# A nanobody interface with holo-[acyl-carrier-protein] synthase

## The starting design

The starting design is a nanobody that rests against a largely helical surface of its target, holo-[acyl-carrier-protein] synthase. All structures and binding outcomes described here come from computation, not experiment.

Target sequence: MIQGIGVDIIKIERIKKAIERSGKGFIDRVFTIGEQNYCLSMKNKFQHFAVRFAAKEAVLKTFGLGWNSISWKSIEVVNDENGSPMVILHGKIKTVSPGKMFISLSHFEEYAIAFVILEKS

Starting nanobody sequence: QVQLVETGGGLVQPGGSLRLSCTASGFISDDDAMTWYRQAPGKQRELVAVIHAKLKIINYTDSVRGRFTISRDNTKNMVYLQMNSLKPEDTAVYYCNVNMQKSWGQGTQVTVSS

In silico complex, binder last:
């Protein structure tokens, strides 16, 4: 049964500017080392960062939680061997999410979007 | 896509050092990410280090942090991996890449054994 849905859209330029201004400071605060390494290795690195930022926001919307109680890094986007995105939860948010999450990521021109479904058996 | 040639591998004792080199044919800008990967027998290729000169970002996988140093020479289209305090777990074929292009070099074998 679907327990929650989250969607978030963001301008890629917003993330690009944050990275260009703060560098390691911003990316270390928001992204896991695995996420950073994946995105930095790609030609369209800012697009990959932006869609992961949107994904973290979308995940929180499925729970109705805000960032005051949750670390950005406790929500990790990974890609399987086929390139399909998946969400891994860490820390306290893992204990409040007993269900399975499904994620879809997309981009168009200057925007990145993430869509998340939380399903509980 | 650019051609990539990895060199500098070899057989070394635990605790030893090696310096790997990657030569790229073609234009590589400061905005291009250059990476080192490694693949041990029966395992998936894994990222070891990445350098992005324009953003001034250098990252490593946790198992090599503090032991390996990635660096780049833009004047020669070269990227290096200085590997210190080598462990048997570092035994692998090492590859470089640019912006995760589809084409790979032959790699260079690093073997760490007593």
């Amino acid at each position: 049964m679907i327990q929650g849905i989250g969607v978030d859209i963001i301008k890629i330029e917003r993330i690009k500017k944050a990275i260009e201004r703060s560098g390691k400071g911003f990316i270390d605060r928001v992204f896991t080392i695995g996420e950073q390494n994946y995105c930095l290795s790609m030609k369209n690195k800012f697009q990959h960062f932006a869609v992961r930022f949107a994904a973290k926001e979308a995940v929180l919307k499925t729970f109705g939680l805000g960032w005051n109680s949750i670390s950005w890094k406790s929500i990790e986007v990974v890609n399987d061997e086929n390139g399909s995105p998946m969400v891994i939860l860490h820390g306290k948010i893992k204990t409040v999410s007993p269900g399975k999450m499904f994620i879809s990521l997309s981009h168009f021109e200057e925007y990145a979007i993430a869509f998340v479904i939380l399903e509980k058996s | 896509q650019v051609q990539l040639v990895e060199t500098g591998g070899g057989l070394v004792q635990p605790g030893g050092s090696l310096r790997l080199s990657c030569t790229a044919s073609g234009f590589i800008s400061d905005d291009d990410a250059m990476t080192w990967y490694r693949q041990a027998p029966g395992k998936q290729r894994e990222l070891v280090a990445v350098i992005h000169a324009k953003l001034k970002i250098i990252n490593y996988t946790d198992s090599v942090r503090g032991r390996f140093t990635i660096s780049r020479d833009n004047t020669k289209n070269m990227v290096y991996l200085q590997m210190n305090s080598l462990k048997p777990e570092d035994t692998a074929v090492y590859y470089c890449n640019v912006n995760m292009q589809k084409s790979w070099g032959q790699g260079t074998q690093v073997t760490v054994s007593s």

Residues are numbered sequentially along each chain, without an antibody numbering scheme. The binder's CDR2 supplies much of the interface: Val50, Leu55 and Ile57 cover hydrophobic target side chains, while His52 and Asn59 form hydrogen bonds. CDR1 lies against target Ser41 and Lys45, and CDR3 meets the stretch from Ser41 to Lys43. From the framework, Leu47 touches target Asn37 and Gln44 hydrogen-bonds to target Glu81.

Each variant is built from, and compared with, the best design so far, called the reference.

## CDR2 and the adjoining CDR1 surface

The first variant changes binder asparagine 59 to leucine. In CDR2, Asn59 hydrogen-bonds to target Lys24, Gln36 and Asn37 and rests against Ile33. With leucine installed, the binder is predicted to be far inferior, and no reliable bound arrangement emerges. Leucine is similar in size, but its side chain cannot hydrogen-bond, so it probably leaves these polar target groups without a partner.

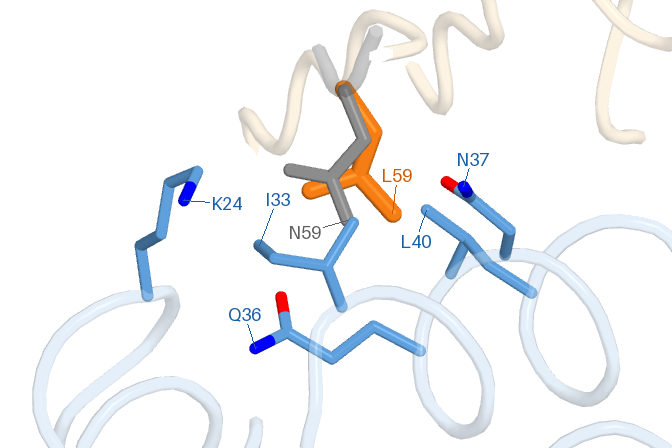
Asparagine 59 to leucine near target Lys24, Ile33, Gln36 and Asn37, with the old side chain in gray, the new one in orange and target residues in blue. Each close-up shows one of several predicted models, with close polar atoms joined by dashes; the text follows the consensus of the predictions, so the two can differ.

Another variant combines isoleucine 57 to threonine with asparagine 59 to glutamate. Binder Ile57 lies against target Lys24, Ile27 and Leu40, beside the polar contacts of Asn59. Introduced together, the mutations are a major setback for predicted binding, leaving the binder's placement uncertain. Threonine offers less hydrophobic surface, and glutamate replaces a neutral amide with a longer, charged group. Either could be responsible.

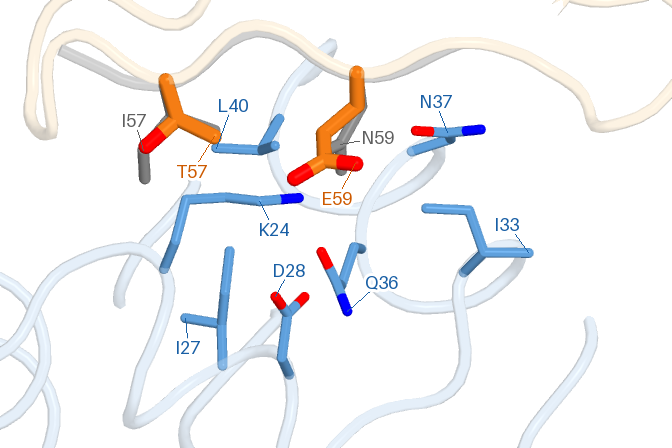
Isoleucine 57 to threonine and asparagine 59 to glutamate, overlaid on the reference pose near target Lys24, Ile27, Gln36, Asn37 and Leu40.

Binder Leu55, which contacts target Ile19 and Phe46 from CDR2, is next changed to methionine. This variant probably binds much less strongly, according to a model that fails to settle on a complex. Both residues are hydrophobic, so the site may depend on the branched shape of leucine, which flexible, unbranched methionine does not reproduce.

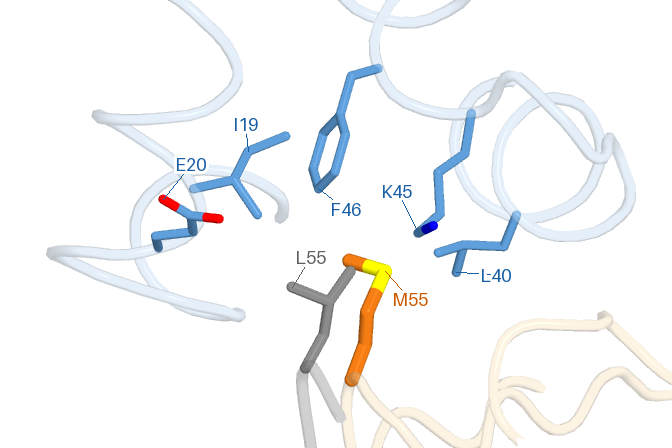
Leucine 55 to methionine, with target Ile19, Lys45 and Phe46.

Threonine 35 to asparagine is then paired with leucine 55 to valine. Binder Thr35, in CDR1, touches target Ser41, and Leu55 sits against Ile19 and Phe46. The variant shows a large loss of predicted affinity and has no dependable pose. Valine may be too short for the hydrophobic patch, although its effect cannot be separated from that of Asn35.

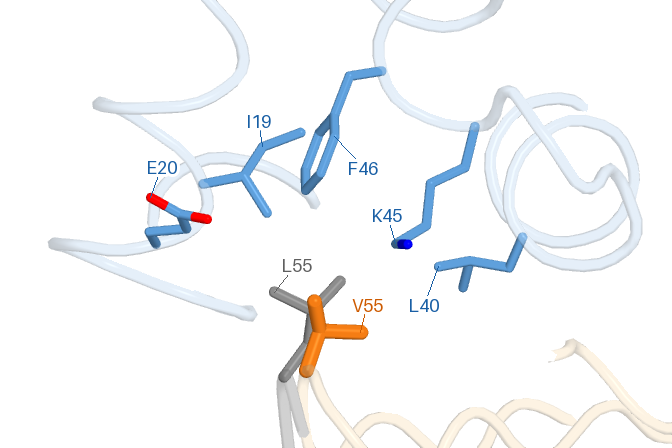
Leucine 55 to valine, with target Ile19, Lys45 and Phe46.

Also in CDR1, binder alanine 33, which lies against target Ser41, is changed to aspartate. Relative to the reference, predicted binding deteriorates sharply, and the nanobody cannot be placed with confidence. A plausible reason is the cost of removing water from a carboxylate so close to the target helix.

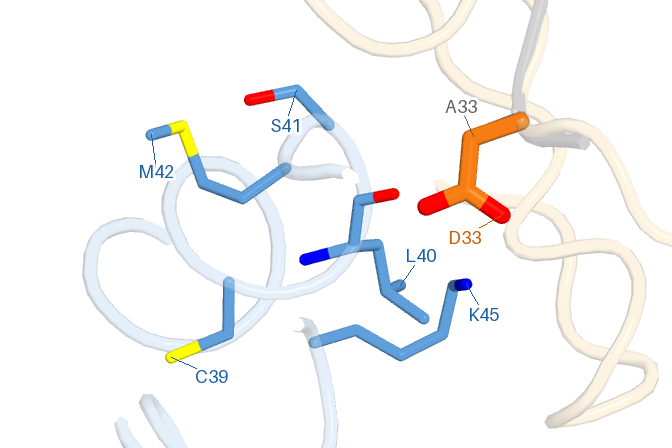
Alanine 33 to aspartate, overlaid on the reference pose near target Leu40, Ser41 and Lys45.

The next mutation is leucine 55 to proline, again at the binder's contact with target Ile19 and Phe46. There is reason to expect that it makes binding much weaker, and no convincing complex is obtained. Proline lacks the reach of leucine and constrains the backbone, which could both uncover the patch and distort CDR2.

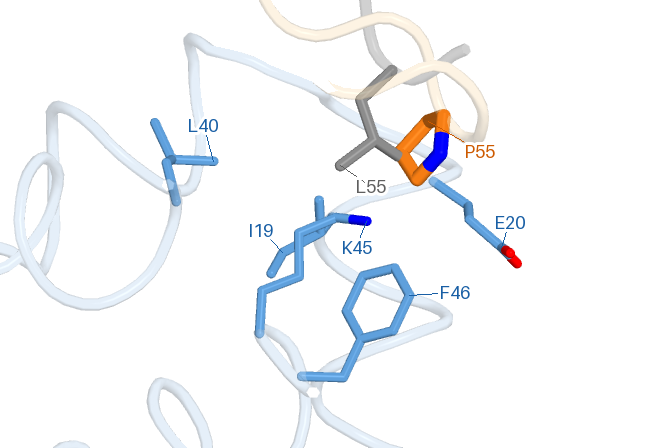
Leucine 55 to proline, with target Ile19, Lys45 and Phe46.

## Contacts along the target helix and the Met42 loop

In CDR3, methionine 100 is changed to arginine. Binder Met100 forms a backbone-to-backbone hydrogen bond with target Ser41 and leans on Met42. With arginine installed, the nanobody is predicted to be a superior binder, and it becomes the reference. Arg100 retains both interactions, so the contacts do not explain the gain. Its long aliphatic stem may stand in for methionine while the charged tip remains in water.

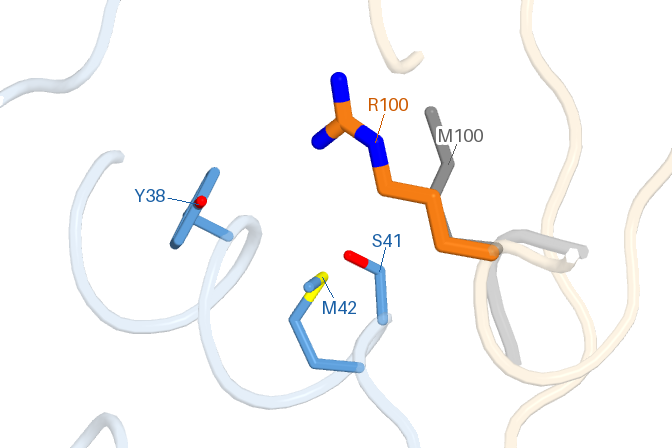
Methionine 100 to arginine, with target Tyr38, Ser41 and Met42.

On this background, valine 50 is changed to leucine. Binder Val50, in CDR2, touches target Leu40. The mutation is an improvement for predicted binding and joins Arg100 in the reference. Leu50 keeps the Leu40 contact and also reaches target Asn37, suggesting that it fills space that valine leaves open.

The surrounding contacts shift as well. Binder Asp31 gains a salt bridge with target Lys45, His52 exchanges its hydrogen bond to Lys45 for packing against Leu40, and Arg100 now leans on Ser41. Binder Ala33 and Thr35 lose their close contact with that serine.

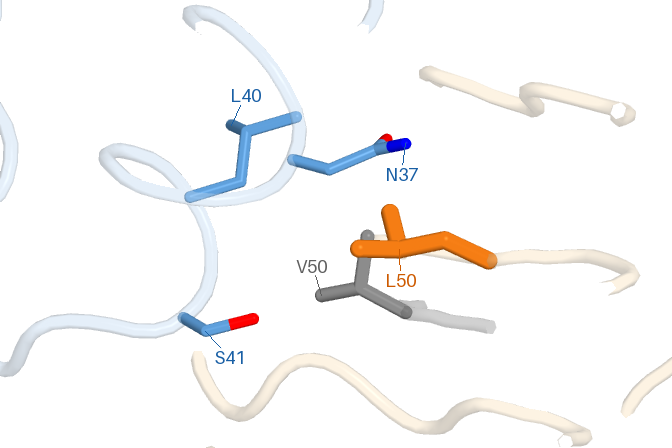
Valine 50 to leucine, with target Asn37, Leu40 and Ser41.

## The polar site around target Gln36

Binder Asn59, still hydrogen-bonded to target Lys24, Gln36 and Asn37, is changed to serine. The serine variant is predicted to bind far less strongly. Ser59 retains only the bond to Asn37. Binder Leu50 trades its contact with target Asn37 for one with Ser41, and His52 loses its packing on Leu40. Polarity alone seems insufficient, as the short hydroxyl side chain cannot span the partners that the amide reaches.

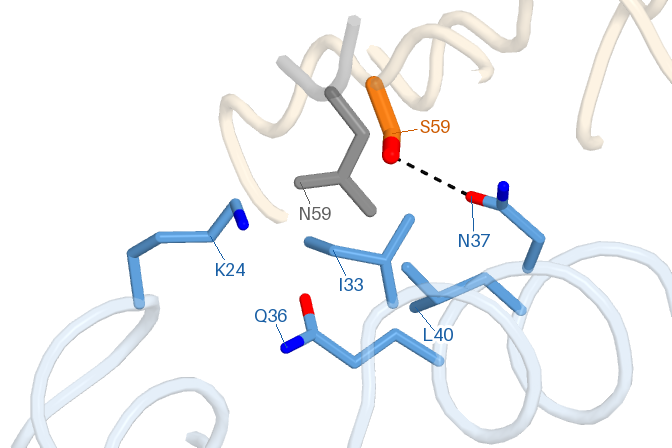
Asparagine 59 to serine, with target Lys24, Gln36 and Asn37.

The same hydrogen-bonding residue is then mutated from asparagine 59 to tyrosine. The result is a steep drop in predicted affinity, with no well-defined bound position. The ring probably crowds the site and holds its hydroxyl too far out. Together with leucine and serine, this suggests that both the size and the chemistry of asparagine matter.

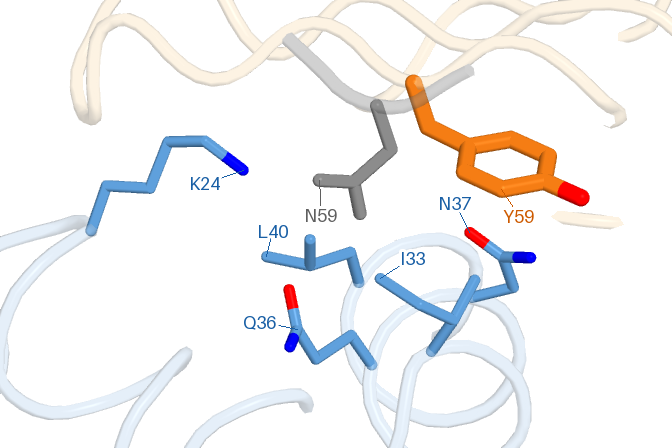
Asparagine 59 to tyrosine, with target Lys24, Ile33, Gln36 and Asn37.

## The margins of the interface

Aspartate 32 to glycine alters a binder CDR1 residue that has no persistent contact with the target. Relative to the reference, computed binding deteriorates greatly. Gly32 likewise makes no lasting contact. Elsewhere, binder Leu55 gains a contact with target Lys45, and Arg100 loses one with Tyr38. These small shifts do not readily explain the outcome, though glycine may loosen the loop that presents Asp31.

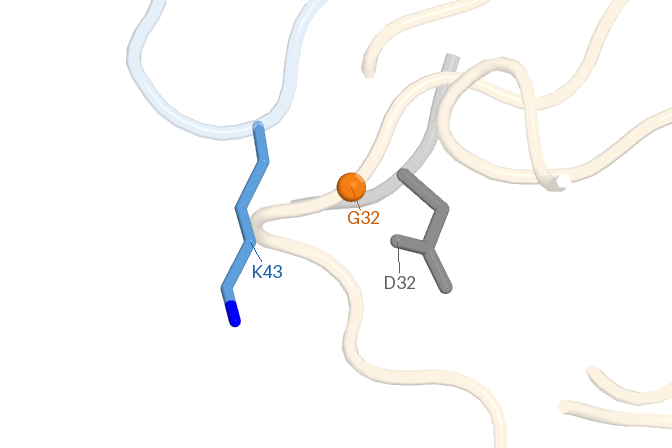
Aspartate 32 to glycine, with target Lys43.

The same noncontacting position is next changed from aspartate 32 to tyrosine. Binding is expected to be neither appreciably stronger nor weaker, and the reference keeps Asp32. Tyr32 also stays clear of the target, while binder Asn99 picks up a contact with Ser41. The negative charge thus appears dispensable, consistent with a backbone explanation for the glycine result.

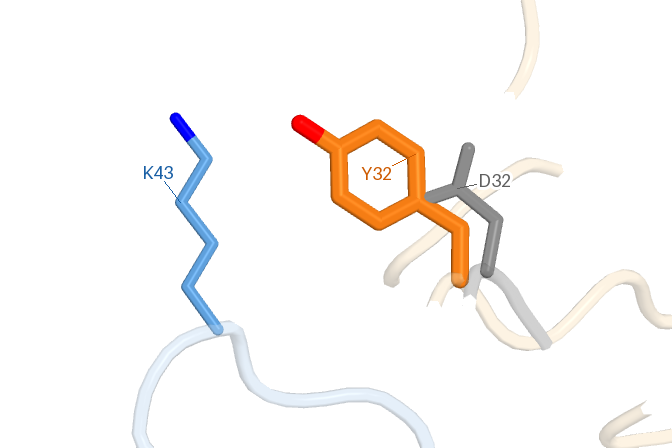
Aspartate 32 to tyrosine, with target Lys43.

In CDR2, binder isoleucine 58, which only grazes target Lys24, is changed to aspartate. With this mutation installed, the binder is predicted to be roughly equivalent, and the reference is unchanged. Asp58 has the same marginal contact and forms no salt bridge with the lysine. The side chain probably points away from the interface.

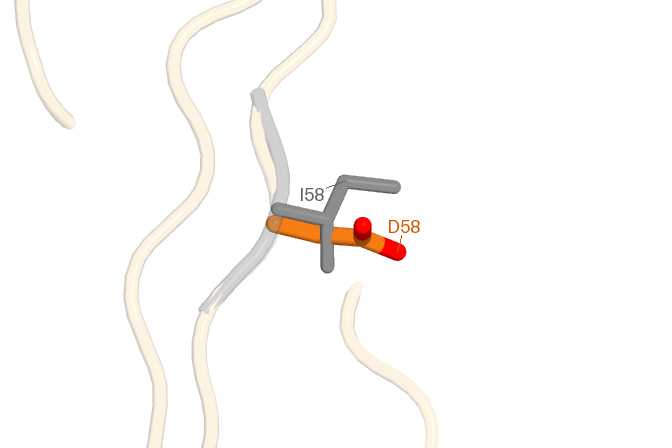
Isoleucine 58 to aspartate, with no target residue near enough to be drawn.

## The surface around target Leu40

Binder Ala33, now only brushing target Leu40 and Ser41, is changed to glutamate. The mutation is a severe setback for predicted binding, and no trustworthy pose is found. Glutamate shares its carboxylate with the earlier aspartate, which suggests that this site disfavors negative charge at either length.

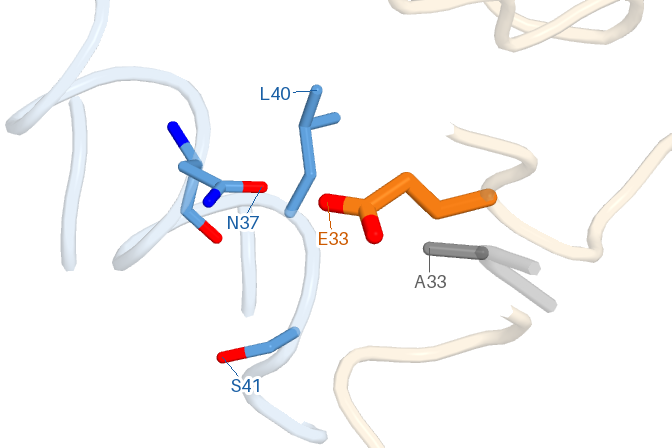
Alanine 33 to glutamate, with target Asn37, Leu40 and Ser41.

Isoleucine 57 to proline replaces the binder side chain lying against target Lys24, Ile27 and Leu40. This variant is expected to bind much less strongly, and its position on the target is unresolved. Proline likely gives up hydrophobic coverage, and its lack of a backbone NH may disturb the CDR2 strand.

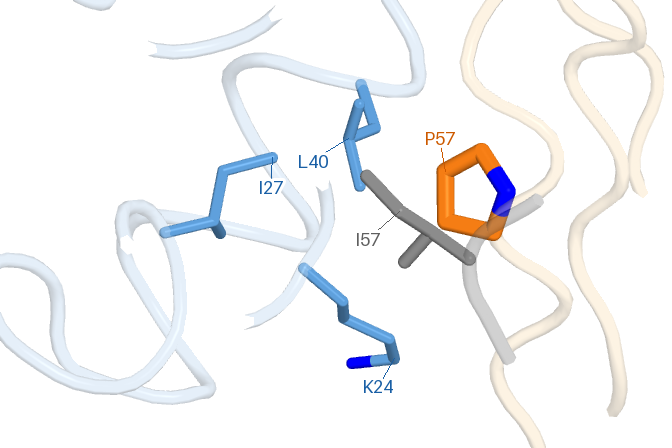
Isoleucine 57 to proline, with target Lys24, Ile27 and Leu40.

Aspartate 32 to alanine is next combined with leucine 50 to aspartate. Binder Asp32 makes no steady contact, whereas Leu50 covers target Asn37 and Leu40. The variant suffers a large loss of predicted affinity and yields no reliable complex. Placing a charge against Leu40 is the likelier cause, but position 32 is sensitive to glycine, so a contribution from alanine cannot be excluded.

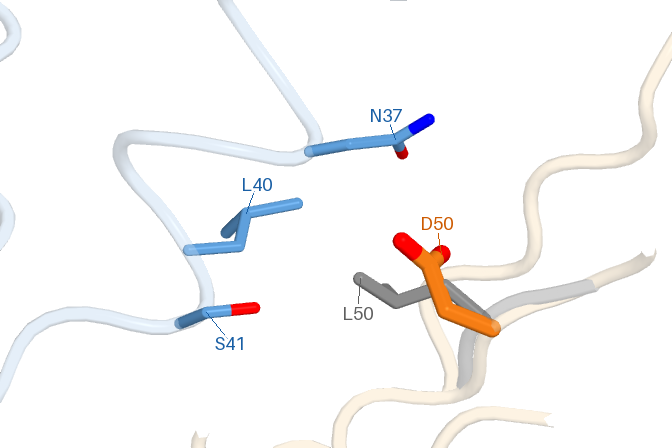
Leucine 50 to aspartate, overlaid on the reference pose near target Asn37, Leu40 and Ser41.

Another pair comprises alanine 33 to asparagine and leucine 50 to phenylalanine. Binder Ala33 lightly touches target Leu40 and Ser41, and Leu50 rests on Asn37 and Leu40. Relative to the reference, predicted binding improves, and both mutations are carried forward.

Binder Asn33 hydrogen-bonds to the backbone and side chain of target Asn37 and to Ser41, while packing against Leu40 and Ser41. Phe50 spreads across target Ile33, Gln36, Asn37 and Leu40. Binder Thr35 and framework Tyr37 gain hydrogen bonds to target Asn37, and the Asp31 backbone bonds to Lys45. In exchange, binder Asn59 releases target Asn37, and Ile57 loses contact with Lys24.

Unlike a carboxylate, the neutral amide can donate hydrogen bonds, which may be why asparagine suits position 33. The aromatic ring plausibly covers the helix more fully than leucine. Neither mutation is tested alone, so the gain belongs to the pair.

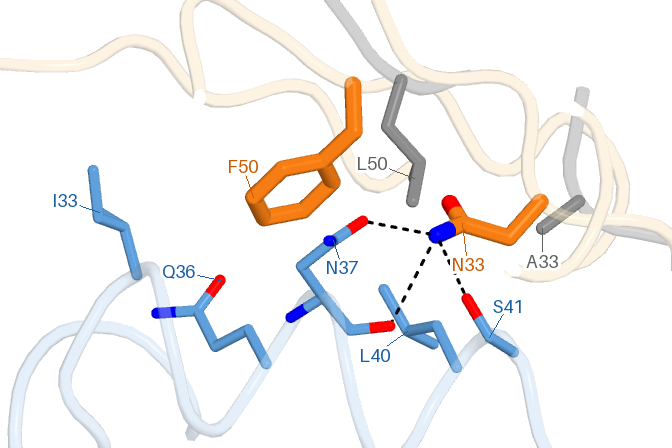
Alanine 33 to asparagine and leucine 50 to phenylalanine, with target Ile33, Gln36, Asn37, Leu40 and Ser41.

Phenylalanine 50 to tryptophan is then paired with asparagine 99 to glycine. Binder Phe50 covers target Ile33, Gln36, Asn37 and Leu40, and Asn99, in CDR3, rests against Ser41. There is reason to expect that this pair makes binding much weaker. Trp50 touches the same residues as phenylalanine, but Gly99 scarcely reaches Ser41. Binder Asn33 loses its hydrogen bonds to target Asn37, and the Asp31 backbone loses its bond to Lys45. The larger ring may displace CDR1, or glycine may loosen CDR3; the variant does not distinguish between these explanations.

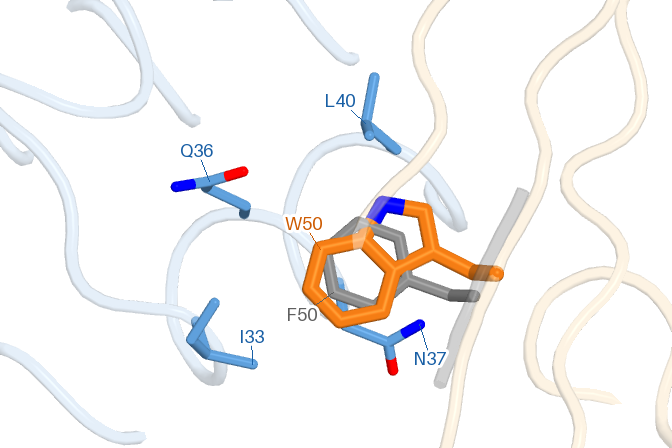
Phenylalanine 50 to tryptophan, with target Ile33, Gln36, Asn37 and Leu40.

## The complete interface

The best design differs from the start by alanine 33 to asparagine, valine 50 to phenylalanine and methionine 100 to arginine. It is predicted to bind far better than the starting nanobody, with a confidently modelled interface.

Final nanobody sequence: QVQLVETGGGLVQPGGSLRLSCTASGFISDDDNMTWYRQAPGKQRELVAFIHAKLKIINYTDSVRGRFTISRDNTKNMVYLQMNSLKPEDTAVYYCNVNRQKSWGQGTQVTVSS

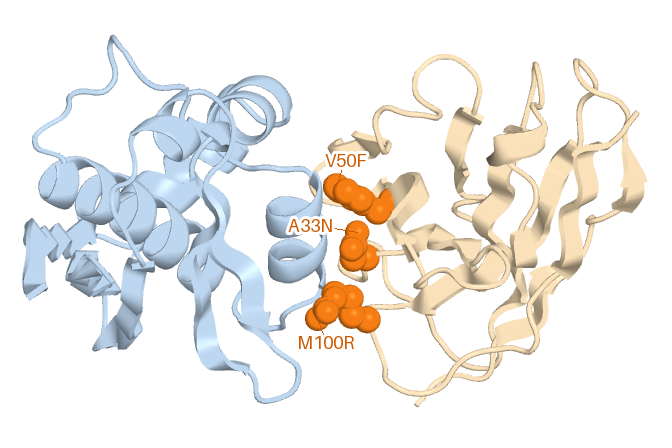
The whole final complex, with the target in pale blue, the binder in pale orange and side chains that differ from the start as orange spheres.

The predictions favor a binder that combines hydrophobic coverage with neutral hydrogen-bonding groups along the target helix from Ile33 to Ser41. Binder position 50 suits a sizeable nonpolar side chain, with leucine preferred to valine and phenylalanine present in the best design. Beside it, Asn33, Thr35 and Tyr37 of the binder converge on target Asn37. Position 59 favors asparagine, which in the final model bonds to target Asp28 and Gln36.

Branched hydrophobic residues are favored at binder positions 55 and 57, with leucine against target Phe46 and isoleucine against Ile27 and Leu40. At the periphery, binder Asp31 pairs with target Lys45, and arginine is preferred to methionine at position 100, where it lies against Tyr38 and Ser41. Binder position 58 tolerates aspartate, and position 32 tolerates tyrosine.

The predictions argue against acidic residues at binder position 33, proline at 55 or 57, methionine at 55, glycine at 32, and every tested replacement of Asn59. Aspartate or tryptophan at 50 and glycine at 99 also warrant caution, although each is seen only alongside another mutation.